# Mutating a minibinder against an archaeal Longin domain protein

The target is an archaeal FUZ/MON1/HPS1 first Longin domain-containing protein. Its site combines a helix rich in aromatic and aliphatic side chains, the loop leading into it, and a neighboring strand.

Target sequence: MNNNLIIEEFWIINWDGITLFSYSPNRDLHPSLMSGFFSAFQSFVGYVGKNEEGNFLNTILIGNYTYKLLTNQLYKLHFILKSSAKVKDKIIGRYLKNFEAMFIEEYRRDLITFDGNASQFENFVKKFE

The binder has 69 residues and meets this site with an N-terminal loop and two helices.

Starting binder sequence: SNILKASDLTEEQRQKVLAKAERGLEDAKAAVAYLKANRGKMSPEEDERRIKAATRLRNSFIDFIAVLQ

The two are predicted to dock like this:
Amino acid sequence: MNNNLIIEEFWIINWDGITLFSYSPNRDLHPSLMSGFFSAFQSFVGYVGKNEEGNFLNTILIGNYTYKLLTNQLYKLHFILKSSAKVKDKIIGRYLKNFEAMFIEEYRRDLITFDGNASQFENFVKKFE
Amino acid sequence: SNILKASDLTEEQRQKVLAKAERGLEDAKAAVAYLKANRGKMSPEEDERRIKAATRLRNSFIDFIAVLQ
């Protein structure tokens, strides 16, 4: 399976707006430039994600890309996957749910005791090898 | 599936997101200009990779702003 088209970028933010983890295979830019895009995107997601009980699965179409987000209310997290718009919606959703399950499984204890230091989640990048 | 749109935001919320996206766009434009003005400080291949990446980011902000309008 060609993961490059399915996983263009992936990130995890909490409801306080802190980025817990981000993956972008394009490392040619200074991180502060990418954080500006994430900040605007996080604000949009934060406003619209407040209104439903249970988990939210929502889609944002921006240019030639699908951004799918999965909101976990138990841990107060947003999982966001940017994919090519050519990828079927069902596939994007399945990858996102798998990443959510893997992240929660590995870091449940760290999420409960989270003190603002996101470096403890850095090893999650190994799932993208 | 739920497709999120600018109409899902109040006008106040939309303006706040738009302001952030517009600031990011200005920073991305500045990055493109800086990298073009500073060609030759790295290999030509690296210069062009970075200019391409900054241009893609600038274009992503343009597309996002279009969604918000």
């Amino acid at each position: 399976m060609n993961n490059n088209l399915i996983i263009e970028e992936f990130w995890i933010i909490n409801w306080d707006g802190i980025t817990l983890f981000s993956y972008s295979p394009n490392r040619d830019l200074h991180p502060s430039l990418m954080s500006g895009f994430f900040s605007a995107f996080q604000s949009f997601v934060g406003y619209v994600g407040k209104n439903e009980e249970g988990n939210f699965l929502n889609t944002i179409l921006i240019g030639n890309y699908t951004y799918k987000l999965l909101t976990n209310q138990l841990y107060k997290l947003h999982f966001i996957l940017k994919s090519s718009a050519k990828v079927k919606d069902k596939i994007i959703g399945r990858y996102l749910k798998n990443f959510e399950a893997m992240f929660i499984e590995e870091y449940r204890r760290d999420l409960i005791t989270f003190d603002g230091n996101a470096s403890q989640f850095e090893n999650f990048v190994k799932k993208f090898e | 599936s739920n497709i999120l749109k600018a109409s899902d935001l109040t006008e106040e919320q939309r303006q706040k997101v738009l302001a952030k996206a517009e600031r990011g766009l200005e920073d991305a434009k500045a990055a493109v200009a800086y990298l073009k003005a500073n060609r030759g400080k790295m290999s030509p291949e690296e210069d062009e990779r970075r200019i391409k990446a900054a241009t893609r980011l600038r274009n992503s902000f343009i597309d996002f702003i279009a969604v918000l309008q």

All structures and binding effects described here are computed, and none is measured. Each mutant is made from, and compared with, the baseline, meaning the best design so far.

Mutant 1. The way I see it, N2D with R56E is a predicted gain for binding. In the binder's loop, Asn2 makes a backbone hydrogen bond to target Thr59, which Asp2 only grazes. Position 56, in the second helix, trades a marginal contact with target Asn26 for one with Arg27. Elsewhere, binder Leu4 gains packing on target Phe44 and Val45, and binder Ala53 on target Arg27. That packing may explain the gain, but neither mutation can be credited alone. Both enter the baseline.

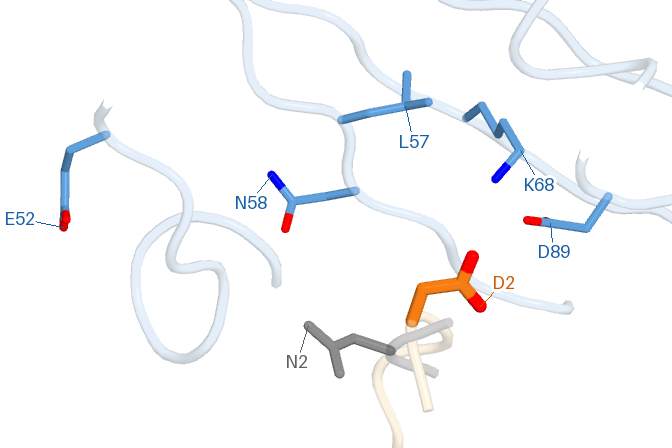
N2D near target Asn58, Lys68 and Asp89, with the old side chain gray, the new one orange and target residues blue. Each close-up shows one of several predicted models, with close polar atoms joined by dashes; the text counts only contacts that most of the models share.

Mutant 2. Predicted binding deteriorates sharply after F64M. Phe64, in the binder's second helix, lies against target Phe37, Ala40, Phe41, Phe44 and Ile62. The mutant yields no reliable bound structure, so I can only infer that a flexible methionine is a poor substitute for a flat ring among these aromatics.

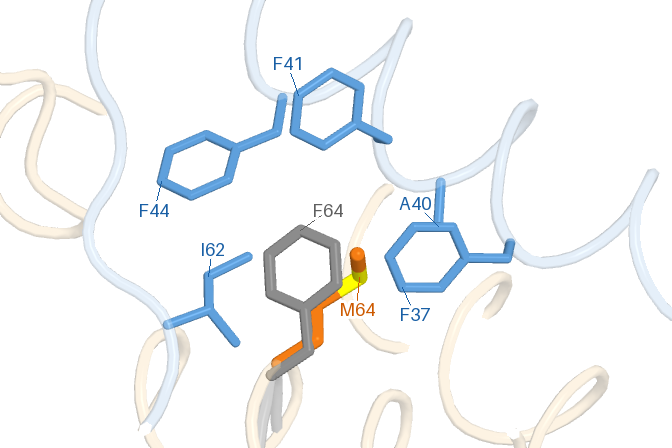
F64M with target Phe37, Ala40, Phe41, Phe44 and Ile62.

Mutant 3. Following L9K, the binder is expected to bind much less tightly. Its loop residue Leu9 rests on target Phe44, Tyr47 and Val48. The lysine version cannot be placed with confidence, plausibly because burying a charge against this hydrophobic patch is costly.

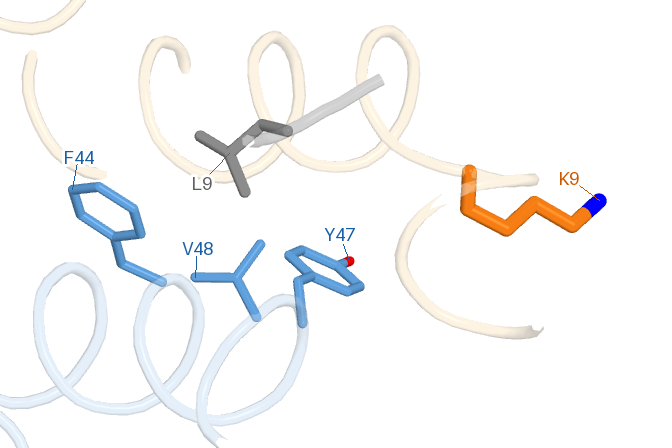
L9K laid onto the earlier design's pose, beside target Phe44, Tyr47 and Val48.

Mutant 4. The computed effect of L4R with Q13W is strongly negative. Binder Leu4 nestles among target Phe44, Val45, Val48, Gly49, Asn58 and Ile60, while Gln13, in the binder's first helix, leans on target Tyr47. No dependable complex emerges. I suspect the arginine's charge in a greasy groove, but the bulky tryptophan could also contribute.

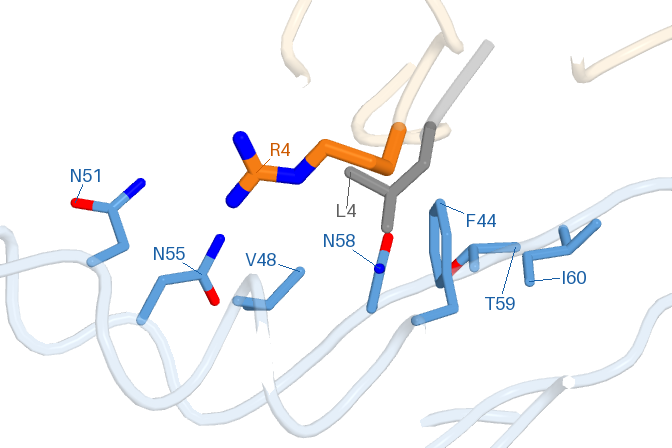
L4R with target Phe44, Val48, Asn58, Thr59 and Ile60.

Mutant 5. Q13Y goes down as unfavorable for predicted binding. Tyrosine contacts target Tyr47 as glutamine does, but binder Asp8 and Leu9 lose target Val48, and binder Lys16 loses target Tyr47. The ring seems to disturb its neighbors without finding a new partner.

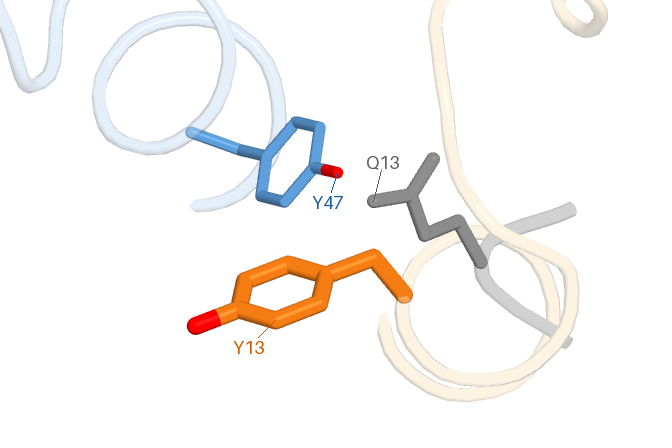
Q13Y beside target Tyr47.

Mutant 6. Set against the baseline, L4N is predicted to bind far more weakly. Asparagine keeps the backbone hydrogen bond to target Thr59 and adds hydrogen bonds to Asn58 and the Thr59 backbone. However, it gives up target Val45, Gly49 and Ile60, and binder Phe64 loses target Phe44. Polar bonds apparently cannot replace leucine's packing between the target's helix and strand.

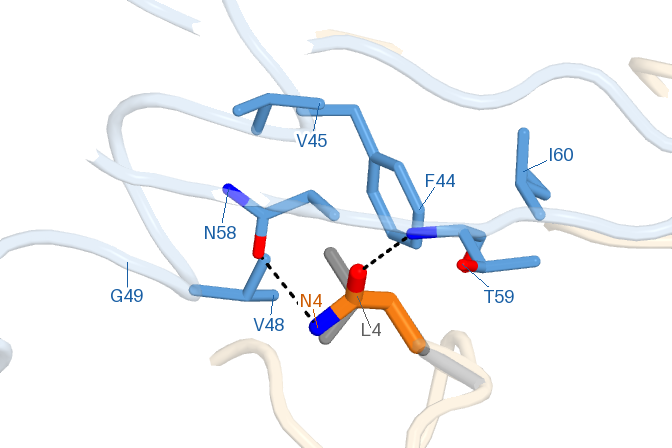
L4N among target Phe44, Val45, Val48, Asn58, Thr59 and Ile60.

Mutant 7. I read A31I as a gain in modelled binding. This first-helix position touches target Leu33 before and after, and the larger isoleucine probably covers it better. Binder Asp2 also gains a hydrogen bond to target Thr59 and a salt bridge to Lys68, and binder Lys20 reaches target Ser39, although binder Leu57 loses target Met34. A31I is carried forward.

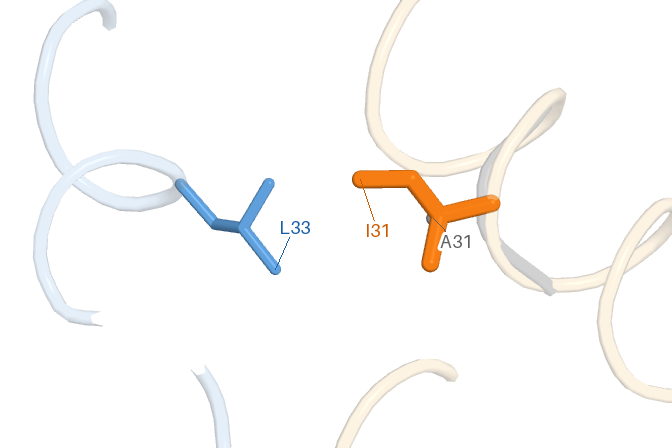
A31I beside target Leu33.

Mutant 8. Computed binding remains comparable after D2N. Restoring asparagine removes the salt bridge to target Lys68 and the extra hydrogen bond to Thr59, but also a likely repulsion from target Asp89. Binder Asn2 keeps the backbone bond, hydrogen-bonds to target Asn58 and touches Lys50. These exchanges may roughly cancel, and the baseline keeps Asp2.

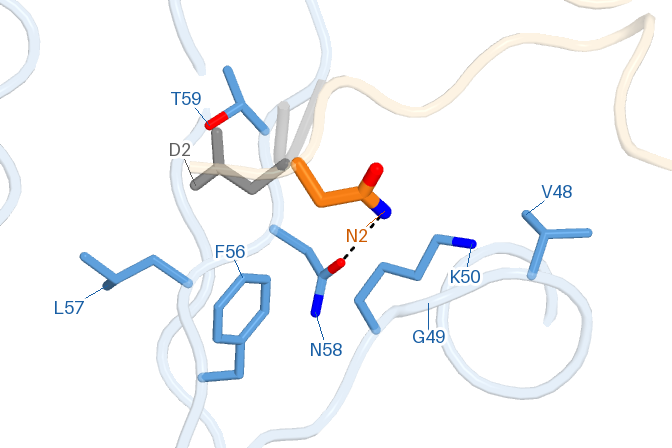
D2N with target Lys50, Asn58 and Thr59.

Mutant 9. With F64W, the binder is expected to hold the target much less tightly. Tryptophan retains all of phenylalanine's partners and adds a hydrogen bond to the backbone of target Phe37, while binder Asp2 loses its salt bridge and extra hydrogen bond. The contacts do not explain so large a drop, though the bigger ring may strain the fit.

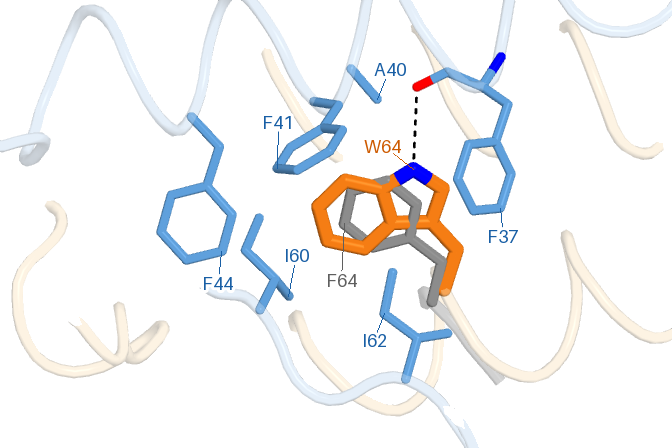
F64W among target Phe37, Phe41, Phe44, Ile60 and Ile62.

Mutant 10. The predicted effect of L57V with F61N is strongly negative. Both sit in the binder's second helix. Valine keeps target Leu33 but no longer reaches Leu29, and asparagine keeps target Phe37 but loses Gly36. Binder Ser60 picks up target Phe37, while binder Asp2 again loses its salt bridge. Thinner hydrophobic coverage is a likely cause, though I cannot separate the two mutations.

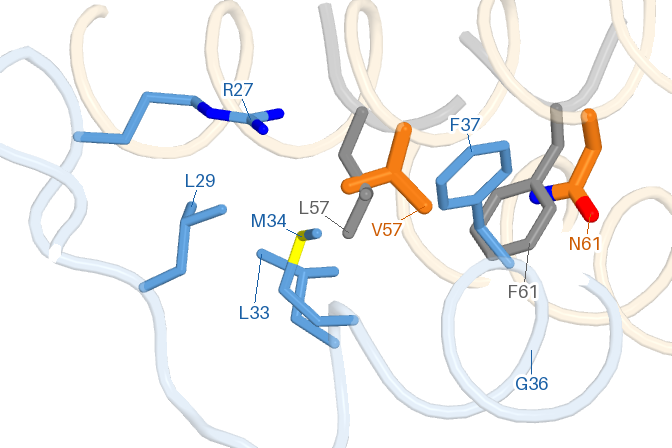
L57V and F61N with target Leu29, Leu33, Gly36 and Phe37.

Mutant 11. A54I with F64L registers as highly unfavorable for modelled binding. In the binder's second helix, Ala54 only brushes target Leu29, whereas Ile54 meets target His30 and Leu33, and more packing forms nearby. Binder Leu64, however, keeps only target Phe37 and Ile62, losing Ala40, Phe41, Phe44 and Ile60. An underfilled pocket probably outweighs the additions, but A54I is not tested alone.

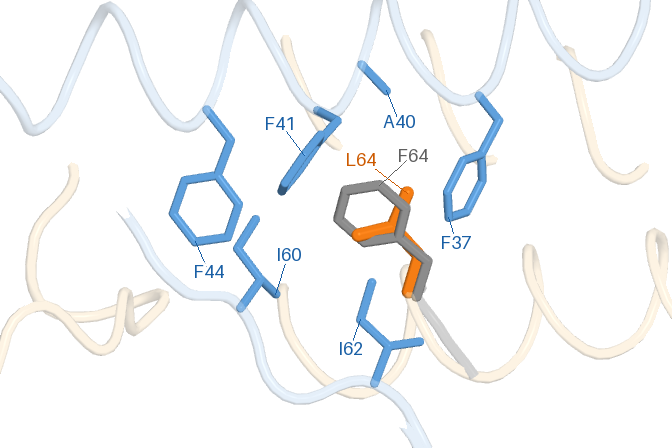
F64L with target Phe37, Phe41, Phe44, Ile60 and Ile62.

Mutant 12. Compared with the baseline, F64Y is predicted to bind far more weakly. The mutant has no trustworthy placement, so its contacts are unknown. Tyrosine adds only a hydroxyl, which suggests that the hydrophobic pocket around binder Phe64 has no room or no partner for that group.

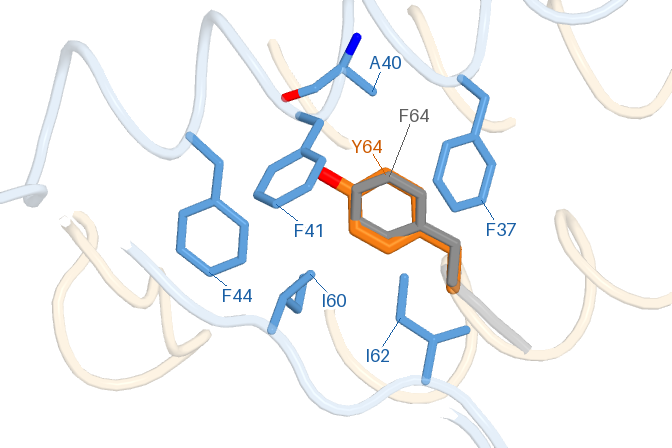
F64Y laid onto the earlier design's pose, among target Phe37, Phe41, Phe44 and Ile62.

Mutant 13. To my eye, A21L is a gain for predicted binding. Ala21, in the binder's first helix, scarcely reaches target Ala40, while leucine settles against it, presumably filling space left by that small residue. Binder Leu57 regains target Met34, although binder Lys16 and Val17 lose their packing on target Tyr47 and Phe44, respectively. A21L joins the baseline.

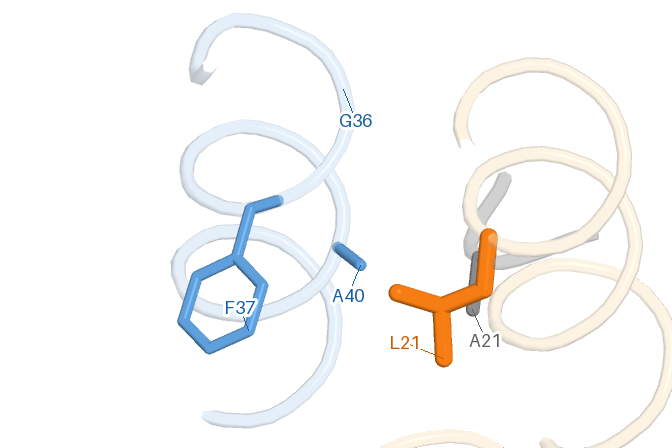
A21L with target Gly36, Phe37 and Ala40.

Mutant 14. Modelled binding falls steeply after D8F with A54S. Binder loop residue Asp8 lies against target Val48, whereas phenylalanine loses that contact and hydrogen-bonds through its backbone to target Asn51. Binder Ser54 stays marginal, near target Asp28 and Leu29. Some packing appears elsewhere, but binder Asp2 loses its salt bridge. The loop may be displaced, though neither mutation is isolated.

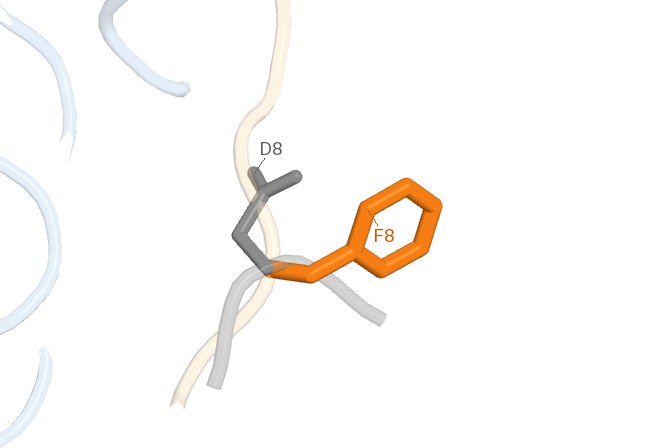
D8F with the old binder laid onto the new pose and no target residue close enough to draw.

Mutant 15. Following F64Y on the newer baseline, the binder is again expected to bind much less tightly. This time contacts can be read: tyrosine keeps target Phe37, Ile60 and Ile62 but loses Ala40, Phe41 and Phe44, and binder Asp2 loses its salt bridge. The hydroxyl seems to keep the ring from seating against the target helix.

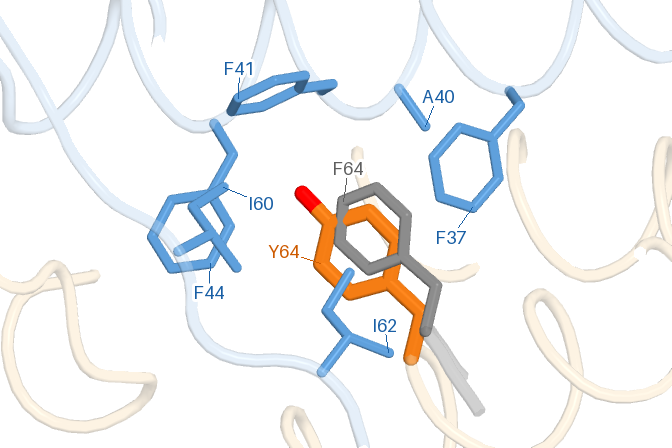
F64Y with target Phe37, Ala40, Phe41, Phe44, Ile60 and Ile62.

Mutant 16. The computed effect of R49F with L57E is strongly negative. In the binder's second helix, Arg49 forms a salt bridge with target Asp28, and Leu57 covers target Leu29, Leu33 and Met34. The mutant gives no credible complex. Removing a charge pair or putting a carboxylate on a hydrophobic patch could each be responsible.

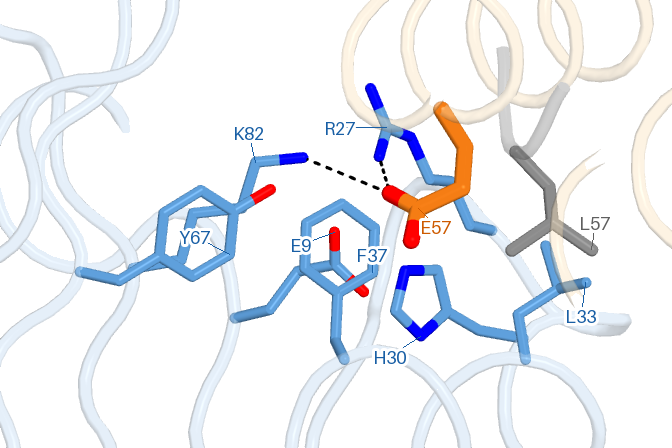
L57E with target Arg27, His30, Leu33 and Phe37.

Mutant 17. D2N, repeated on this baseline, comes out unfavorable for predicted binding. Asparagine again trades the salt bridge to target Lys68 and the extra Thr59 bond for a hydrogen bond to Asn58, but now makes no contact with target Lys50. That may explain the difference from mutant 8, so aspartate's advantage appears to depend on context.

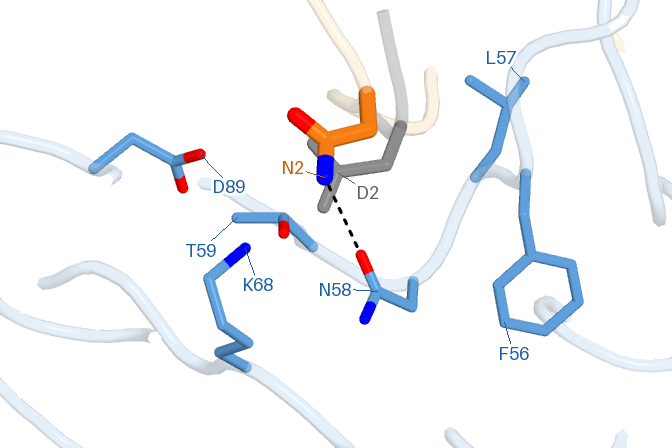
D2N with target Asn58, Thr59, Lys68 and Asp89.

Mutant 18. Next to the baseline, K16F is predicted to bind far more weakly. Lys16, in the binder's first helix, only skims target Tyr47, while phenylalanine contacts both Ser43 and Tyr47. Binder Asp2 switches its salt bridge from target Lys68 to Lys50 and loses its extra bond to Thr59. The loop may shift, but the contacts do not account for the size of the loss.

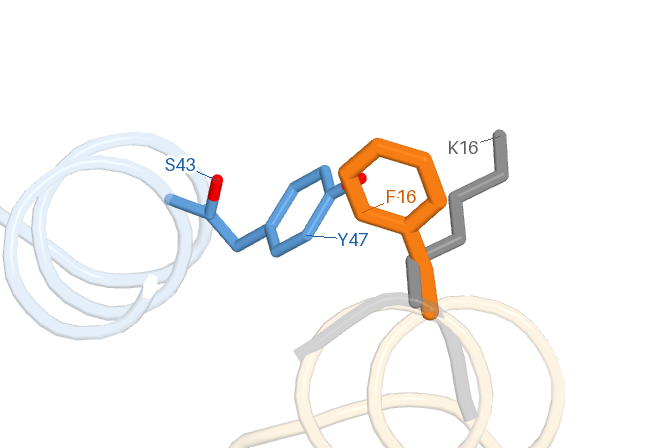
K16F beside target Ser43 and Tyr47.

The best design overall is mutant 13, which carries N2D, A21L, A31I and R56E. It is predicted to bind far better than the starting design, and its interface is modelled with confidence.

Final binder sequence: SDILKASDLTEEQRQKVLAKLERGLEDAKAIVAYLKANRGKMSPEEDERRIKAATELRNSFIDFIAVLQ

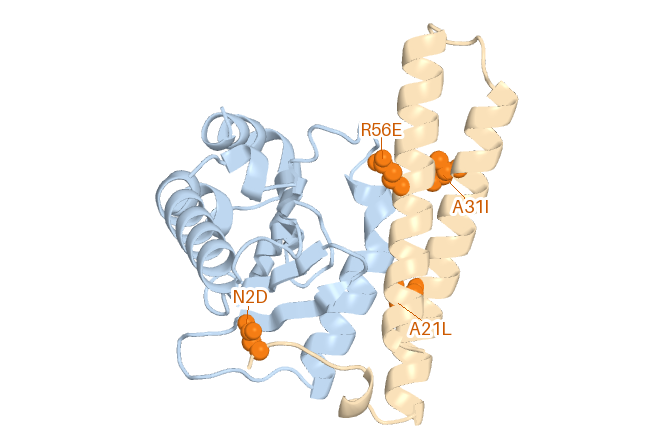
The final complex, with the target pale blue, the binder pale orange and side chains that differ from the start as orange spheres.

For this target, the predictions favor closely fitted hydrophobic side chains along its helix. Binder position 64 needs phenylalanine in the pocket around target Phe37, Phe41 and Phe44, where methionine, tyrosine and tryptophan all fare much worse. Leucines at binder positions 4 and 9 suit the patch around target Val48, and the larger aliphatics Leu21 and Ile31 are favored over alanine opposite target Ala40 and Leu33. Binder Leu57 and Phe61 also look worth keeping, though that evidence comes from paired mutations.

At the edges, the favored design bonds binder positions 2 and 4 to the backbone of target Thr59, and pairs binder Asp2 and Arg49 with target Lys68 and Asp28, respectively. The predictions argue against polar or charged groups at the hydrophobic anchors, and against the aromatic rings tried at binder positions 13 and 16, even when a mutation adds new contacts.